# A nanobody against a putative zinc ribbon protein

The target, a putative zinc ribbon domain-containing protein from bacteria (possibly one domain of it): MLLFAVLSIVAMEYNSCQSCGIPFDRAAGKGTNADGTANNMYCSYCFTNGAFVQPDWTAEDMRQYANKKLQQKGIPSFLADMLTSGIPKLERWNPKSQD

The starting nanobody: QVQLQESGGGLVQAGGSLRLSCAASGNLINLVATGWYRQAPGKERELVASISTGGITEYADSVKGRFTISRDNAKNTVYLQMNSLKPEDTAVYYCAAYFISSDVEYYTIAHFRTYWGQGTQVTVSS

The predicted pose of the binder on its target:
């Protein structure tokens, strides 16, 4: 029953990194947990060895960084603004941190 | 199903002008912007100019004052007027159309799709 109860914990399946928003099929891949297994919430640019690469960043820090990277890739600035507007809503920044 | 038809490229002397057209057809409901890009041999593709469906424009510093992007919403066509052309403007010019999903509460990169034209050559001789 204990093993069954642990297996019944719902694993969230995400198609994109819940830190930066990049899709897993277009990123370097999933990040790693402390035990070396793949992390299903965060990409390898954001999460390594069980920890965030940018542990002190706010959602706005991530938003500004992602915005700059999109524009460096040639995305128009207004569109980069739109595409990063959802970063504060991602699980890293919004789930239980909202007061 | 989106199709982009580019036209207007060619050979022109320095100081001359060309007008590129990008006609879009198909399902355009979630179209939000169109951009002109260029790629010269040995260089990365760069944004030249963009226009949103709401009329917000943006230009690369290298073309400001010489190039004008505009949109004819009735024809679903975006134009790039290129004046005072220089040899360094020589490149393949591509149009790109940007679409965003309408069924989400917030936008990230995951909700974004780009369609590209096949490109049109612009060659500016000295």
């Amino acid at each position: 029953m204990l093993l069954f109860a642990v297996l019944s914990i719902v694993a969230m399946e995400y198609n994109s990194c819940q830190s930066c928003g990049i899709p897993f099929d277009r990123a370097a891949g999933k990040g790693t947990n402390a035990d070396g297994t793949a992390n299903n919430m965060y990409c390898s640019y954001c999460f390594t060895n069980g920890a965030f690469v940018q542990p002190d960043w706010t959602a706005e820090d991530m938003r500004q960084y992602a915005n700059k990277k999109l524009q460096q890739k040639g995305i128009p600035s207004f569109l980069a603004d739109m595409l990063t507007s959802g970063i504060p809503k991602l699980e890293r920044w919004n789930p239980k941190s909202q007061d | 199903q989106v199709q982009l038809q580019e036209s207007g490229g060619g050979l022109v002397q320095a100081g001359g002008s060309l007008r590129l057209s990008c006609a879009a057809s198909g399902n355009l409901i979630n179209l939000v912007a169109t951009g002109w890009y260029r790629q010269a041999p040995g260089k990365e593709r760069e944004l030249v100019a963009s226009i949103s469906t709401g009329g917000i424009t943006e230009y690369a510093d290298s073309v400001k004052g010489r190039f004008t992007i505009s949109r004819d919403n009735a024809k679903n066509t975006v134009y790039l007027q290129m004046n005072s052309l220089k040899p360094e403007d020589t490149a393949v010019y591509y149009c790109a159309a940007y679409f965003i999903s309408s069924d989400v509460e917030y936008y990230t990169i995951a909700h974004f799709r780009t369609y590209w034209g096949q490109g049109t050559q612009v060659t500016v001789s000295s």

The site centred on a largely hydrophobic helical stretch of the target, including F78, L79, M82 and L83 and continuing to G86 and K89. Target G74, I75 and P76 formed the loop leading into it, and P23 and R26 lay in a separate loop. The nanobody's framework and first two complementarity-determining regions (CDR1 and CDR2) met the F78 end, while CDR3 reached along the helix and across to P23.

All structures here were computed, and every effect on binding is a prediction, not a measurement. Residues are numbered sequentially along each chain, without an antibody numbering scheme. Each mutant was made from the incumbent, the best nanobody so far, and compared with it.

## The periphery and the surroundings of target F78

The first mutant carried I29S in CDR1, where the isoleucine had no lasting contact with the target. Predicted binding was essentially unchanged, and the starting design remained the incumbent. The serine made no steady contact either, and although binder Y98 lost touch with target I75, this had no evident cost.

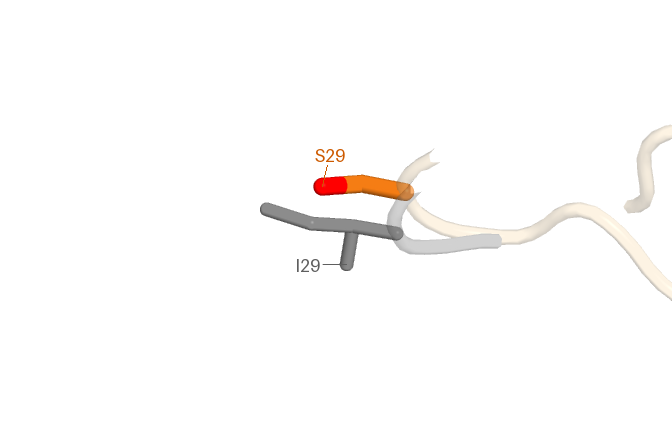
I29S, with no target residue near enough to draw; close-ups show the old side chain in gray, the new one in orange and target residues in blue. Dashes in these pictures mark polar contacts in a single prediction; a bond that most other predictions lack is treated as absent in the text.

E105K reversed the charge of a CDR3 residue that also had no regular partner on the target. It made little difference to predicted binding and was not retained. The lysine found no partner of its own, suggesting that charge mattered little here.

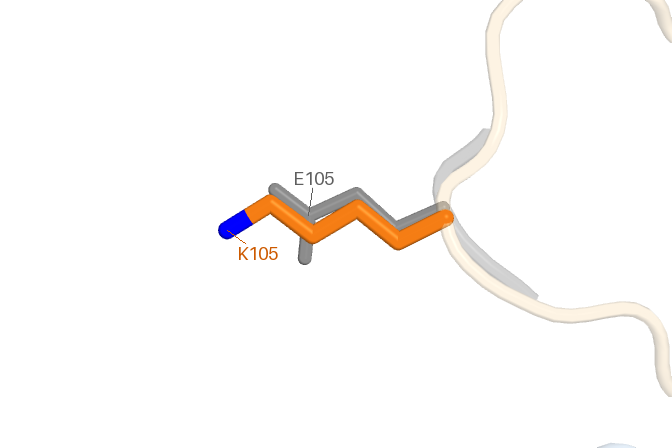
E105K, with no target residue close enough to be drawn.

In CDR2, S52R put a long, charged side chain in place of a serine that rested against target F78. Predicted binding stayed about level, so the serine was kept. The arginine touched the same ring and gained nothing else; presumably this position had room for the extra length.

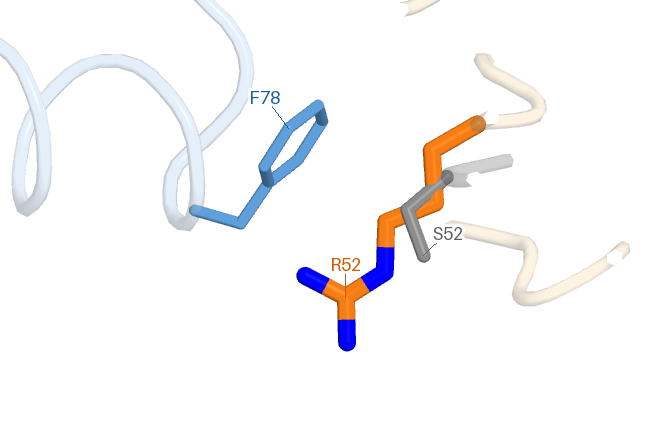
S52R beside target F78.

A33G removed the CDR1 methyl group that lay against target F78. Predicted binding was stronger, and this mutant became the incumbent. The glycine only grazed F78, while binder I100 gained contact with target L79 and binder Y98 lost target I75. Removing the methyl may have let the helix settle closer to CDR3, or glycine's flexibility may have helped: a smaller side chain can improve a fit.

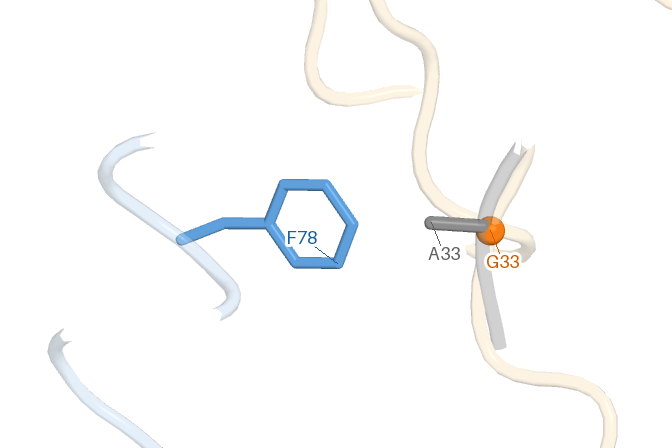
A33G beside target F78.

## The contacts from target P76 to G86

S50R/T108V altered two separate places, a CDR2 serine touching target P76 and a CDR3 threonine touching target G86. Predicted binding was far weaker, and the pair was discarded. The mutant could not be placed reliably on the target, so its contacts were unknown. Arginine might have crowded P76, but the two replacements could not be judged separately.

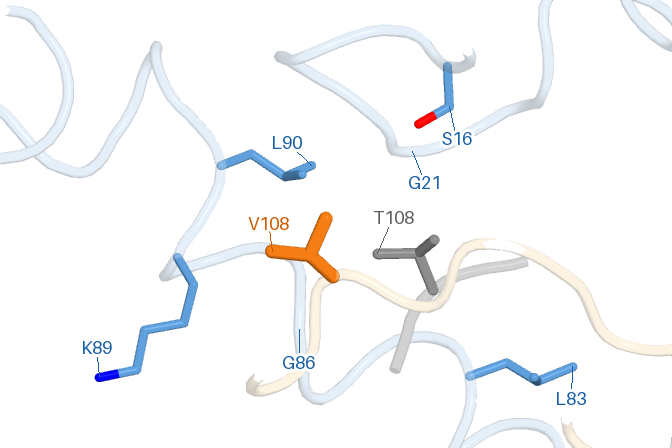
T108V laid onto the earlier design's pose, with target S16, G21, L83, G86, K89 and L90.

Y107P replaced a CDR3 tyrosine that leaned on target M82 and shared a backbone hydrogen bond with target G86. The result was stronger predicted binding, and the proline joined G33 in the incumbent. Its backbone kept the bond to G86 and added one to target S85. Contact with M82 lapsed, as did those of binder Y106 with target G86 and binder I109 with target L70. Proline restricts backbone rotation, and it may have held the loop in a shape suited to bonding with the helix.

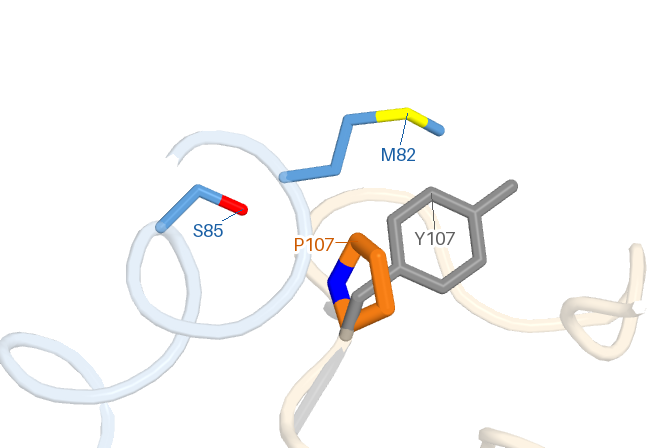
Y107P with target M82 and S85.

Y98R/I109V changed two CDR3 residues. The tyrosine covered target P76, F78 and L79, while the isoleucine touched target P23 and hydrogen-bonded through its backbone to target R26. Binding was predicted to be much weaker, and neither replacement was kept. No dependable model of the complex emerged. Exchanging an aromatic ring for a charge over a nonpolar patch was a plausible cause, although the valine might have contributed.

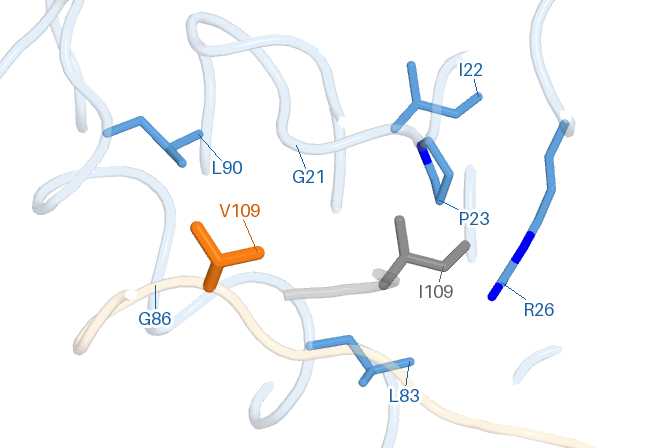
I109V laid onto the earlier design's pose, with target G21, I22, P23, R26, L83, G86 and L90.

S50K changed only the serine next to target P76. Predicted binding fell to a far weaker level, and the mutant was rejected. Its position on the target was again too uncertain to read contacts from. A long, charged side chain probably could not be accommodated against the proline, which could also account for the earlier S50R/T108V result.

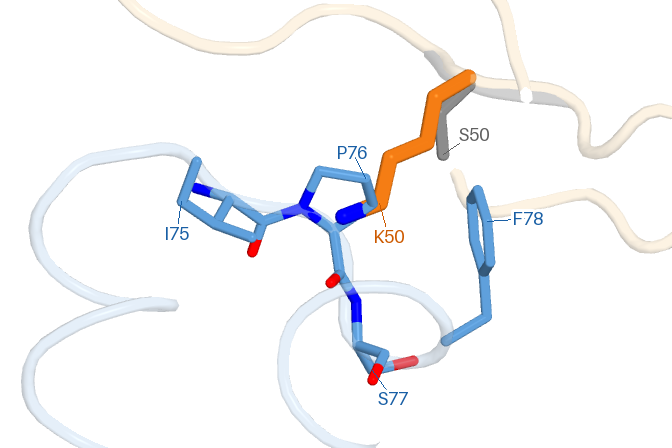
S50K laid onto the earlier design's pose, with target I75, P76, S77 and F78.

## CDR3 between the helix and target P23

I109M exchanged the branched side chain touching target P23 for a flexible one of similar size. Predicted binding scarcely moved, and the incumbent stood. The methionine kept the backbone bond to target R26 and touched target L70 and L83 instead of P23, apparently an even trade of hydrophobic contacts.

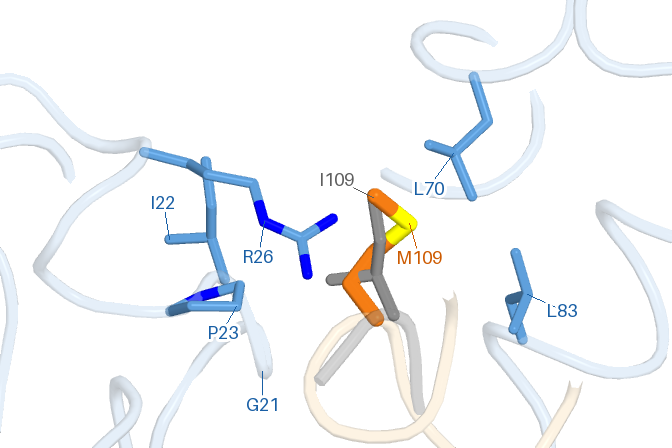
I109M with target G21, I22, P23, R26, L70 and L83.

P107L/I109R replaced both the proline bonded to target S85 and G86 and the isoleucine that met target P23 and R26. With predicted binding weaker, the pair was set aside. The leucine touched target M82 and the arginine reached target I22 and L70, but the backbone bonds at both positions disappeared. Binder Y106 regained target G86, while binder T108 lost it and framework Y37 no longer rested against target G74. The missing hydrogen bonds offered a likely explanation, without showing which replacement mattered more.

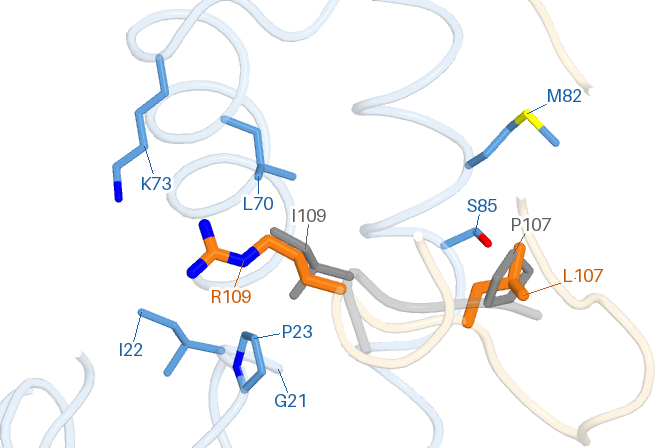
P107L/I109R with target G21, I22, P23, L70, K73, M82 and S85.

I29S/P107Y combined the replacement of the noncontacting CDR1 isoleucine with a return to tyrosine at the position bonded to target S85 and G86. This mutant had weaker predicted binding and was dropped. S29 stayed out of contact; the tyrosine recovered target M82 and kept the G86 bond, but lost the one to S85. Binder Y106 and I109 regained target G86 and L70, respectively, and binder E58 fitted less closely against target S77. Since I29S alone had been neutral, losing the proline was the likelier cause.

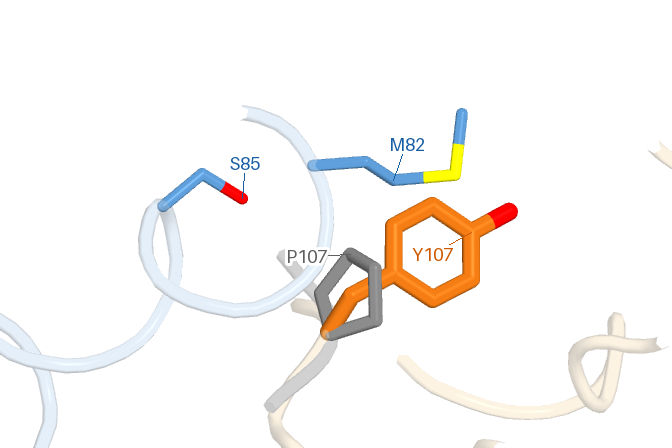
P107Y with target M82 and S85.

## The margins of CDR2 and CDR3

I51T made a CDR2 residue smaller and more polar where it only brushed target F78. No appreciable change in predicted binding followed, and it was not adopted. The threonine was equally marginal, and binder E58 lost some contact with target S77 without evident penalty.

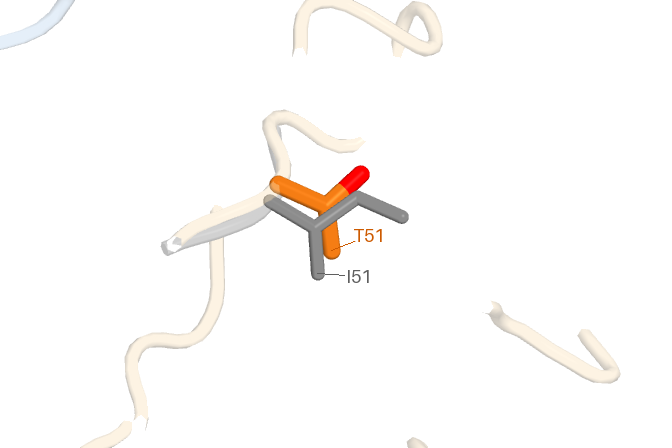
I51T, with no target residue close enough to be drawn.

R113H replaced a CDR3 arginine that had no persistent contact with the target. Predicted binding was comparable to that of the incumbent, which stayed in place. The histidine likewise remained unengaged, and a new contact between binder V32 and target M82 brought no clear benefit.

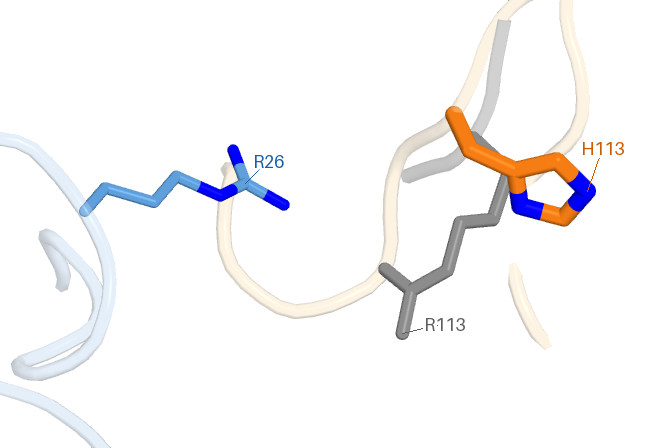
R113H with target R26.

## Around target P76 and S77, and across to P23

E58Q removed the charge from a CDR2 glutamate that lay against target P76 and S77 and hydrogen-bonded to both the backbone and side chain of S77. Predicted binding held steady, and the glutamate was retained. Glutamine preserved the hydrogen bonds and the P76 contact, though it sat less snugly against S77. Reach and hydrogen bonding therefore seemed more important than negative charge.

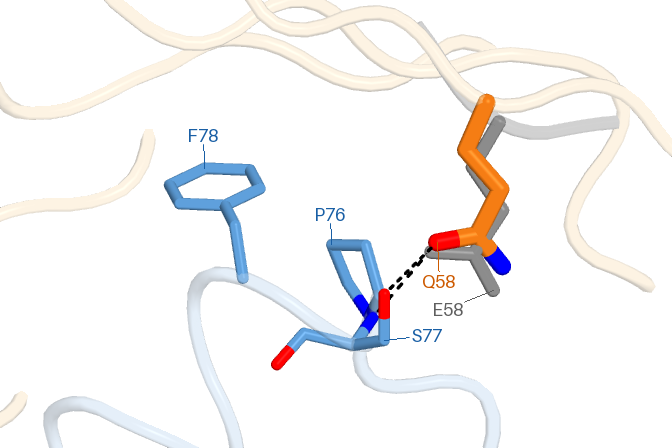
E58Q with target P76, S77 and F78.

S50E placed an acidic side chain where serine touched target P76. Much weaker predicted binding ruled it out. The glutamate contacted target P76 and F78, but binder E58 lost P76 and binder I100 lost target L79. Since both positive and negative replacements at position 50 had fared badly, the likely problem was bulk, or the burial of any charge against this nonpolar surface.

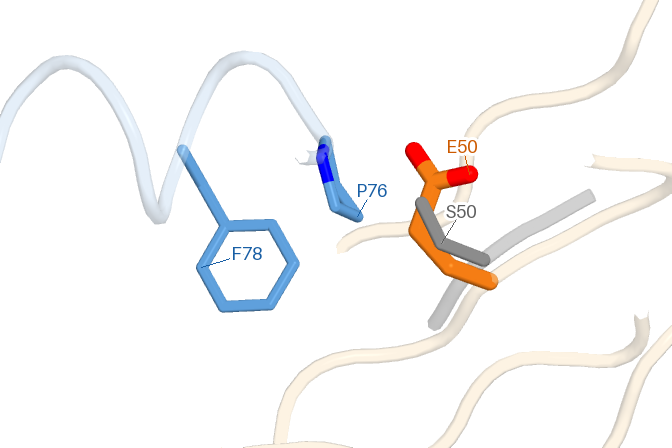
S50E with target P76 and F78.

Back in CDR3, I109Y introduced an aromatic ring at the residue touching target P23 and bonded to target R26. Predicted binding was neither clearly stronger nor weaker, leaving the incumbent unchanged. The tyrosine contacted target P23 and L70, and its backbone bonded to target L83 instead of R26. As with methionine, the position appeared able to accommodate a different large, mostly nonpolar side chain.

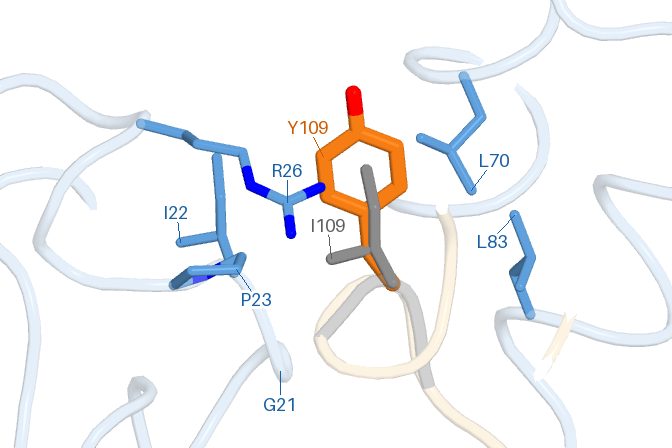
I109Y with target G21, I22, P23, R26, L70 and L83.

E58D/Y98H shortened the glutamate engaging target P76 and S77 and put a smaller, more polar ring in place of the tyrosine over target P76, F78 and L79. Predicted binding came out far weaker, and the mutant went no further. Aspartate kept only the bond to the S77 backbone, and histidine touched only L79. Binder Y37 and I100 also drew back from target G74 and L79, respectively. Both new side chains probably fell short of their partners, though their individual costs were unresolved.

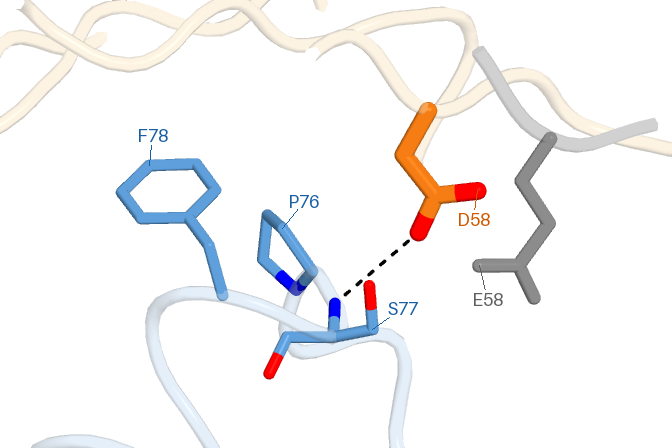
E58D with target P76, S77 and F78.

## The helix face from target L79 to L90

I100V/F112Y trimmed an isoleucine touching target L79, M82 and L83 and added a hydroxyl to a phenylalanine that touched target I75, L79 and L83 and bonded through its backbone to target R26. Predicted binding became stronger, and both replacements entered the incumbent. The valine kept M82 and L83 but released L79; the tyrosine kept the hydrophobic contacts but lost the R26 bond. Binder V32 and P107 both gained contact with target M82. A closer fit around that methionine may have explained the gain, which could not be assigned to either replacement alone.

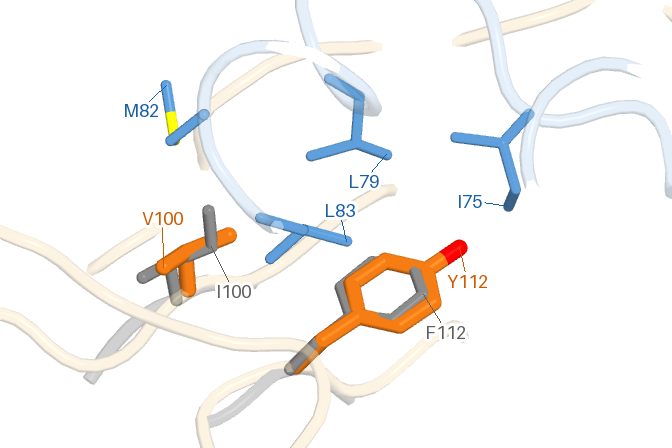
I100V/F112Y with target I75, L79, M82 and L83.

T108R/A110S changed the threonine against target G86 and the alanine against target P23. Predicted binding proved weaker, so the incumbent was kept. The serine still touched P23, whereas the arginine contacted target L90 instead of G86. Binder Y106 shifted from target S85 to G86 and binder I109 gained target P23 and L70, but binder E58 lost target P76 and binder V100 lost target L83. The bulky arginine may have displaced the loop, though an effect of the serine could not be excluded.

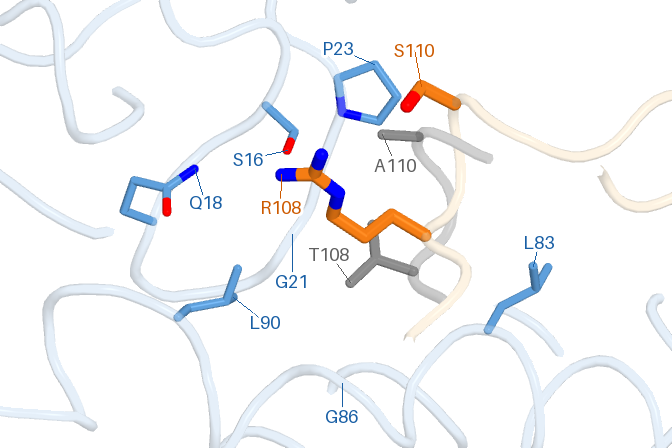
T108R/A110S with target S16, Q18, G21, P23, L83, G86 and L90.

## The complex as a whole

The best design carried A33G/I100V/Y107P/F112Y. Its interface was modelled with confidence, and its predicted binding was far stronger than that of the starting nanobody.

Its sequence: QVQLQESGGGLVQAGGSLRLSCAASGNLINLVGTGWYRQAPGKERELVASISTGGITEYADSVKGRFTISRDNAKNTVYLQMNSLKPEDTAVYYCAAYFVSSDVEYPTIAHYRTYWGQGTQVTVSS

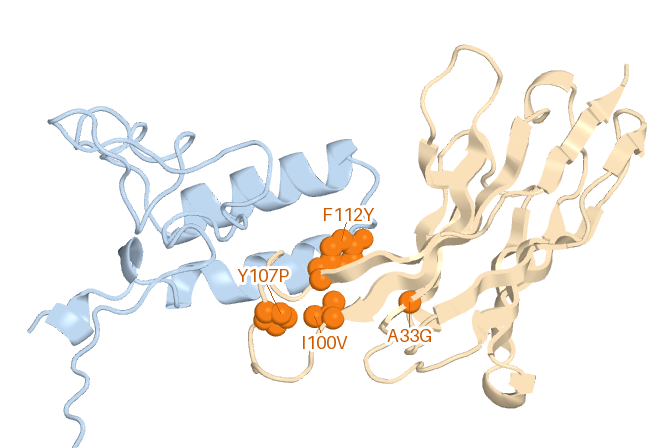
The whole final complex, with the target in pale blue, the nanobody in pale orange and side chains that differ from the start as orange spheres.

The predictions favored a close hydrophobic fit to the target's helix. Binder Y98 spread an aromatic ring over target P76, F78 and L79, while binder V32, V100 and Y112 together covered target I75, L79, M82 and L83. Proline was preferred at binder position 107, with backbone bonds to target S85 and G86. At the other end, binder Y37 bonded to the backbone of target G74, and position 58 suited glutamate or glutamine, both long enough to engage target S77 fully.

Small residues were favored at binder positions 33 and 50: glycine beside target F78 and serine beside target P76. Position 109 accepted isoleucine, methionine or tyrosine, and the replacements tried singly at 29, 51, 52, 105 and 113 made little difference. The clearest thing to avoid was a long, charged side chain at position 50. The predictions also argued against replacing Y98 or T108 or shortening E58, although that evidence came only from paired replacements.